Designing a minibinder against a Deinococcus DUF7669 protein

How does a small protein grip a surface rich in arginine? Each arginine carries a positive charge on a long, flexible side chain, and a binder must compensate for the water it displaces while also fitting the polar and nonpolar residues nearby. This is the problem posed by our site on a DUF7669 domain-containing protein from Deinococcus.

The target sequence, which may be one domain of the protein, is: MTCRDDILAVARELSAAHPSGTFSVQGVLEVLRARQTPYSDADIRRHISTFMCANAVGSHAAQFQDLERVSRGLYKLL

The starting minibinder, 76 residues long, is: QSIEDFLRENPDELPEYRRAAEKIFAFFEGRPYTVETAKEFERVAKNDPELSNLLEKLKDFSIAEIIDTLGDFFNQ

Every structure and every effect on binding described here is computed, not measured.

At the start, the binder's fifth helix forms salt bridges from E65, D68 and D72 to target R46, R69 and R45, respectively, and binder E4 also pairs with target R45. Binder F25 and I67 lie against target R72, while binder Y33 and A38 meet target V57. Each variant is compared with the parent sequence, meaning the best design so far.

What does A64S do, adding a hydroxyl in the binder's fifth helix? Predicted binding is about the same. The alanine only grazes target S49, R69 and Y75, whereas the serine settles against S49, and binder I63 gains contact with target V57. These contacts bring no net advantage, and alanine stays.

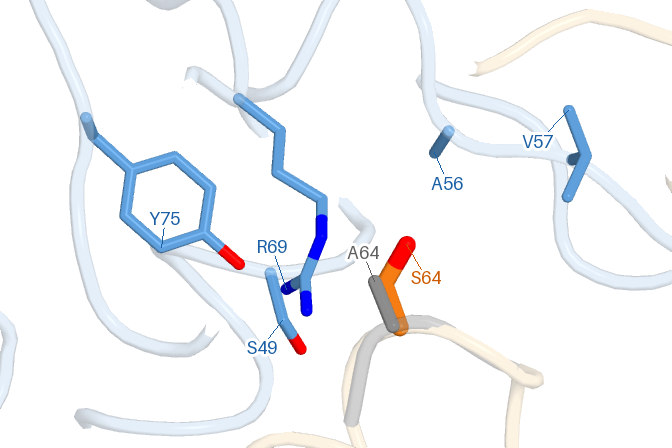
Close-up of A64S, with the old side chain gray, the new one orange, and target S49, A56, V57, R69 and Y75 blue. The close-ups each come from a single predicted structure, whose polar contacts are dashed; the discussion ignores those that don't recur across predictions.

What if E65F puts an aromatic ring at the next position? The variant is predicted to bind far more weakly. The glutamate lies along target R46 and pairs with its charge; with phenylalanine, the binder cannot be placed reliably. A ring can stack on arginine, but here it seems no substitute for the salt bridge.

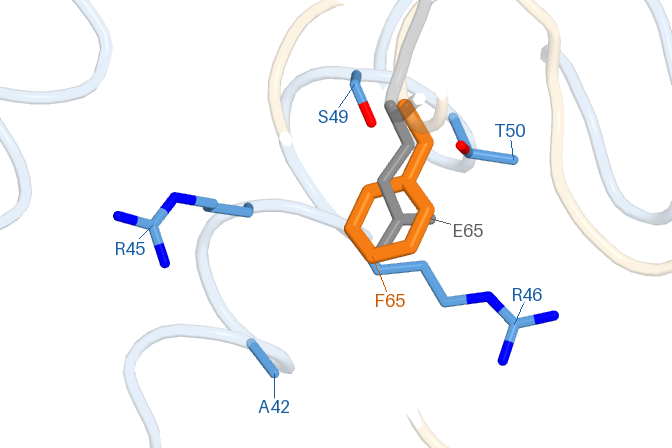
E65F is shown with target A42, R45, R46, S49 and T50.

How does F25H, in the binder's second helix, compare? The calculation disfavors it. Phenylalanine rests against target R72, while histidine keeps no consistent contact with the target. The smaller, more polar ring probably offers that arginine a poorer surface.

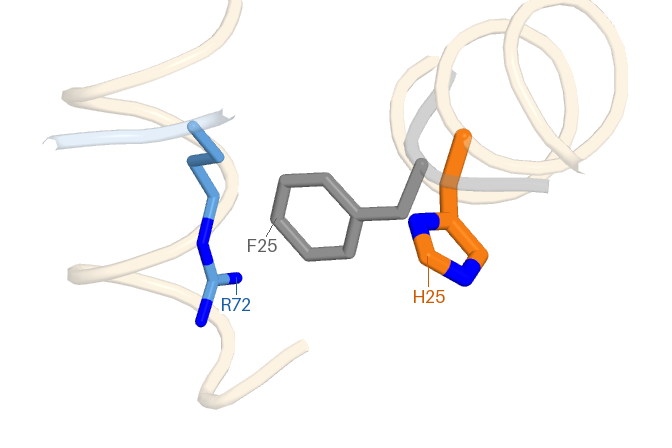
F25H is shown beside target R72.

And F25L, which keeps the position nonpolar? Predicted binding is weaker. Leucine only brushes target R72, which suggests that hydrophobicity alone is not enough and that the broad, flat face of phenylalanine matters.

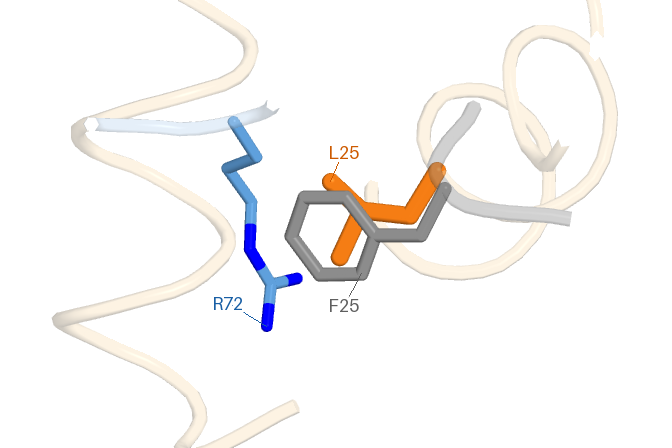
Close-up of F25L with target R72.

What happens when Y33T shortens a side chain in a binder loop? The ranking is essentially unchanged. Tyrosine lies across target V57 and R69, and threonine instead forms a hydrogen bond to R69. One interaction may compensate for the other, and the parent sequence keeps its tyrosine.

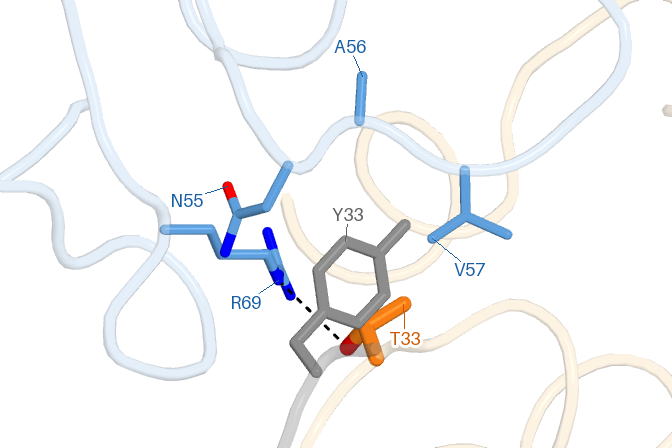
Y33T appears with target N55, A56, V57 and R69.

What follows from T69R, a long, basic side chain in the fifth helix? It is predicted to impair binding severely. Threonine makes only glancing contact with target R45, and the variant has no dependable bound arrangement. Repulsion between the two arginines is a plausible cause, as is crowding.

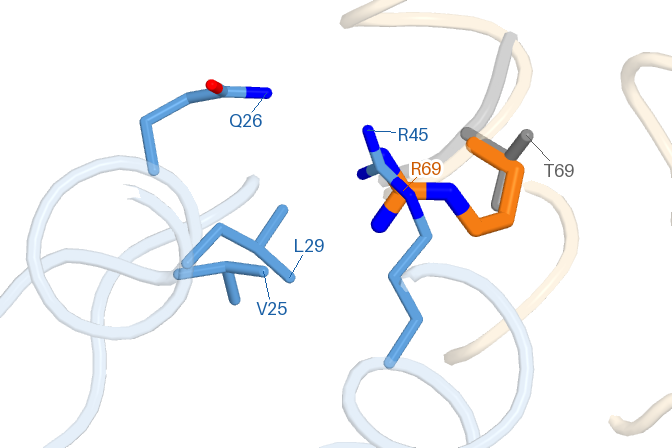
T69R is laid onto the parent sequence's pose, with target V25, Q26, L29 and R45.

Does it matter if E29D trims one methylene from an acidic loop residue? It does: predicted binding is stronger. Neither side chain holds a steady contact with the target, but elsewhere the backbone of binder D60 gains a hydrogen bond to target H60, and binder F61 comes against target R46. The effect appears indirect, and the contacts do not reveal its route. E29D enters the parent sequence.

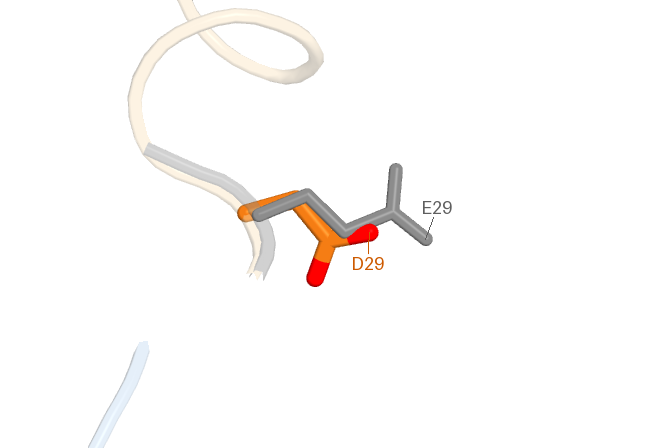
Close-up of E29D, with no target residue near enough to be drawn.

What about K59D, a charge reversal in the loop before the fifth helix? This variant ranks far worse. The lysine has no stable target partner, while the aspartate's backbone bonds to target S59. Binder D60 gains a salt bridge and a backbone hydrogen bond to target R46, and exchanges its backbone bond to target H60 for another hydrogen bond to that residue. Binder Y33 leaves target V57. The loop may be rearranging unfavorably, but these contacts do not explain so large a loss.

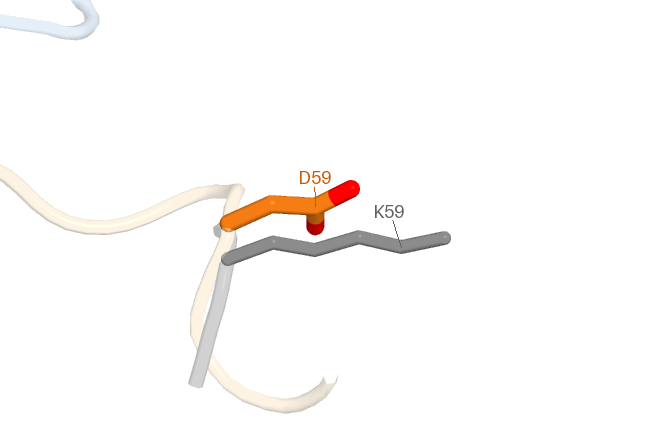
Close-up of K59D, with no target residue within drawing range.

How does an acid fare in the fifth helix, as A64E? It is strongly disfavored by the calculation. In the current parent sequence, alanine sits against target R69; with glutamate, no trustworthy placement emerges. Despite the complementary charge nearby, there is probably too little room.

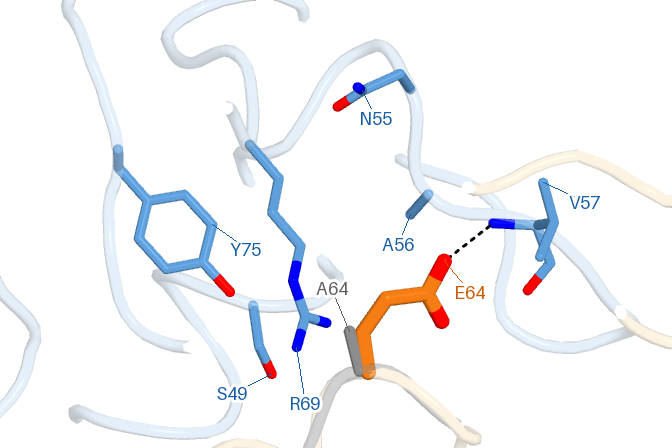
A64E is shown among target S49, N55, A56, V57, R69 and Y75.

What does A64S do now that the parent sequence carries E29D? This time it ranks worse. Serine again lies against target S49, but now it gives up a firmer alanine contact with target R69. That may be why a substitution that was neutral in one background carries a cost in another.

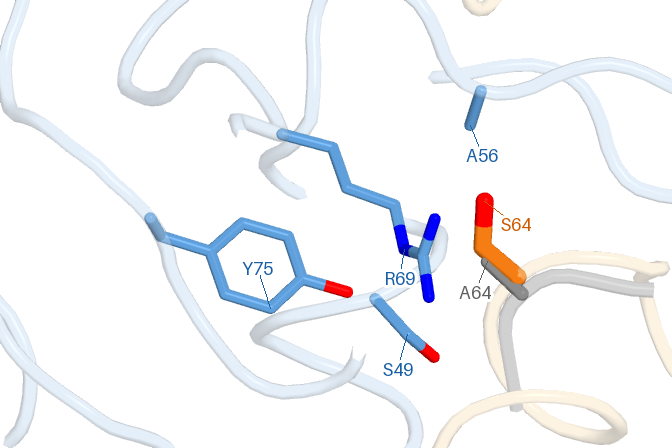
A64S appears with target S49, A56, R69 and Y75.

What is the effect of D68P, also in the fifth helix? Predicted binding is much weaker. Aspartate forms a salt bridge with target R69 and hydrogen bonds to target Y75 and the backbone of target G73, whereas the proline variant cannot be positioned with confidence. Proline removes the carboxylate and also tends to distort helices, so either change could be responsible.

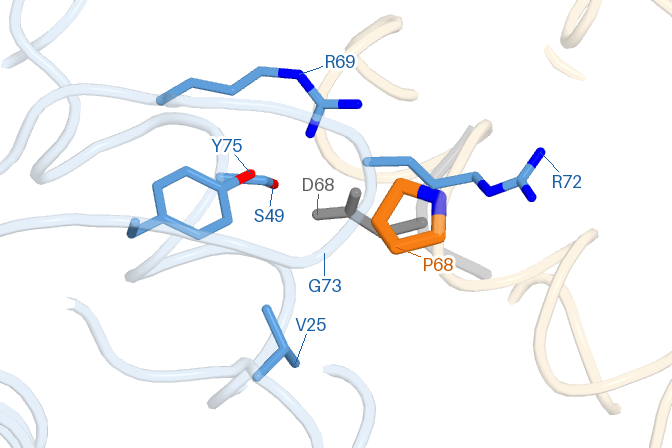
D68P is laid onto the parent sequence's pose, with target V25, S49, R69, R72, G73 and Y75.

How does F25L behave in the E29D background? It ranks far worse. Where phenylalanine supports target R72, leucine now leaves the whole binding arrangement uncertain. Together with the earlier substitutions here, this points to a preference for a nonpolar aromatic ring.

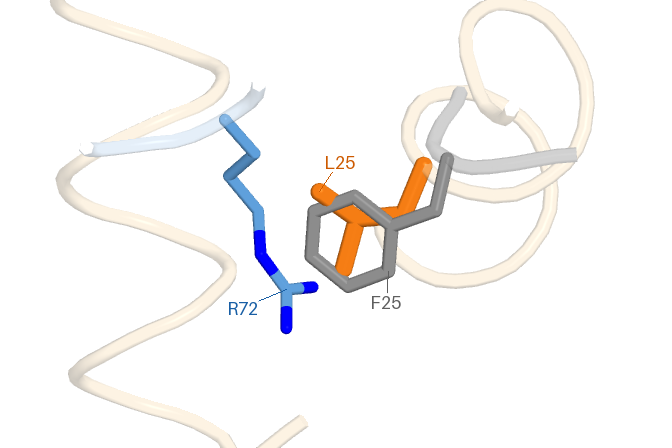
F25L is drawn next to target R72.

What if E65Y supplies a ring that also carries a hydroxyl? It is predicted to impair binding greatly. Tyrosine lies against target R45 and R46, but the salt bridge to R46 is gone. Binder A64 gains contact with target S49, while binder Y33 loses target V57 and binder D60 loses its backbone bond to target H60. Both aromatic substitutions suggest that this position needs its negative charge.

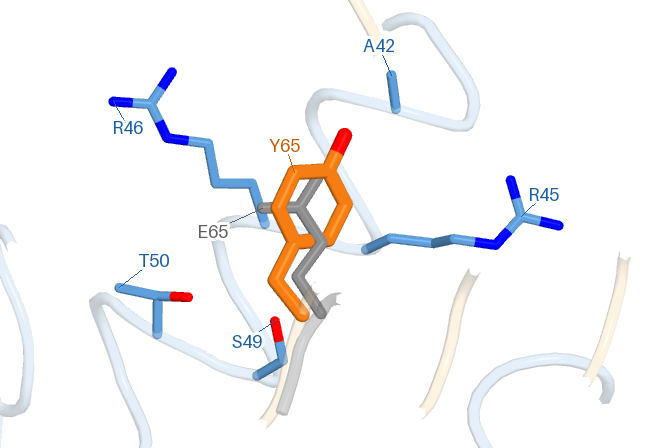
E65Y is shown with target A42, R45, R46, S49 and T50.

What happens when A64G removes the methyl group? The variant is predicted to bind more tightly. Alanine presses on target R69, whereas glycine only skims target S49 and R69, and binder I63 gains contact with target V57. Glycine usually costs helix stability, but here it may let the surfaces fit better, consistent with the failure of the larger serine and glutamate to help. A64G joins E29D in the parent sequence.

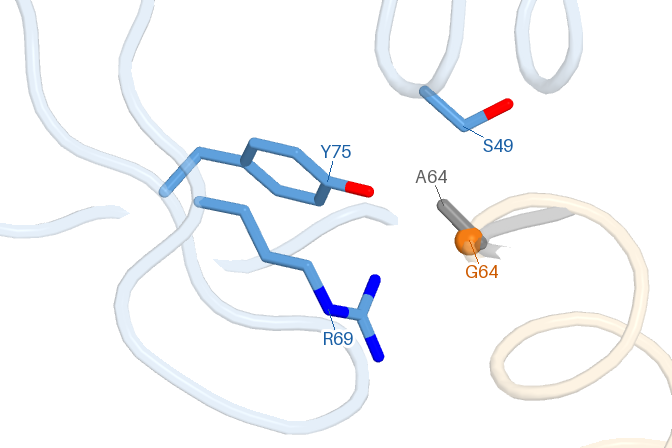
Close-up of A64G with target S49, R69 and Y75.

How does the neighboring position respond to I63E? Predicted binding is weaker. Both side chains lie against target V57, and the hydrogen bond between the two backbones survives. Binder Y33 shifts from target N55 and V57 to target S71, and the backbone of binder K59 gains a bond to target S59. A carboxylate is probably a poorer neighbor for valine than isoleucine is, though the tyrosine's shift may contribute.

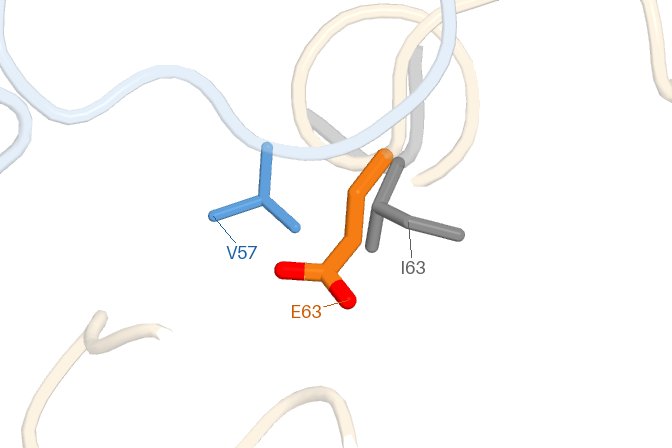
I63E is shown beside target V57.

What does T37L do in the binder's third helix? The calculation favors it, and it is kept. Neither threonine nor leucine contacts the target consistently. Nearby, however, binder V35 comes against target N55 and V57, and binder Y33 forms a backbone-to-backbone hydrogen bond with target V70 while releasing V57. Binder D72 also stops leaning on target Q26. Leucine, which suits helices better than threonine, may help position this stretch of the binder.

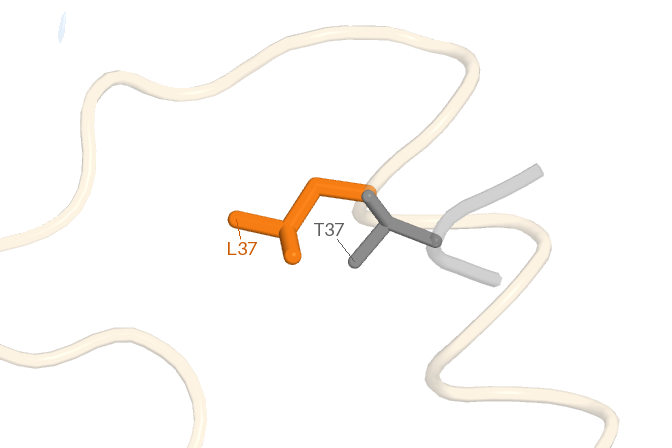
Close-up of T37L, with no target residue close enough to appear.

The best design overall is E29D/T37L/A64G. It ranks far better than the start, and its interface is predicted with confidence.

Its sequence is: QSIEDFLRENPDELPEYRRAAEKIFAFFDGRPYTVELAKEFERVAKNDPELSNLLEKLKDFSIGEIIDTLGDFFNQ

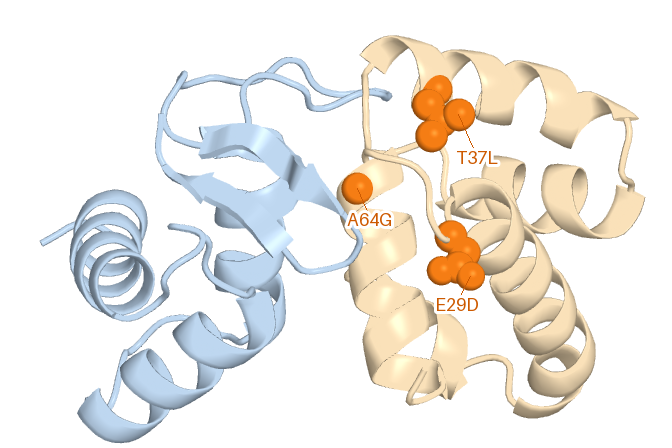
The final complex is shown with the target pale blue, the binder pale orange and the side chains that differ from the start as orange spheres.

What, then, does this target want from a binder? The predictions favor precisely placed acids on the fifth helix: E65 facing target R46, and D68 facing target R69, G73 and Y75. They also favor phenylalanine at binder position 25 against target R72, nonpolar isoleucine at 63 beside target V57, and glycine at 64, whose backbone bonds to target R69 in the final model. Binder D72 pairs with target R45, and binder V35 and A38 cover target V57, though no variant tests these positions. Binder position 33 tolerates threonine in the starting background, while aspartate at 29 and leucine at 37 appear to help from outside the interface.

The predictions disfavor aromatic rings at binder position 65, proline at 68, arginine at 69, and histidine or leucine at 25. They also disfavor added acids at 59, 63 and 64, so even on this arginine-rich surface, negative charge seems to pay only where it has both a partner and room to fit.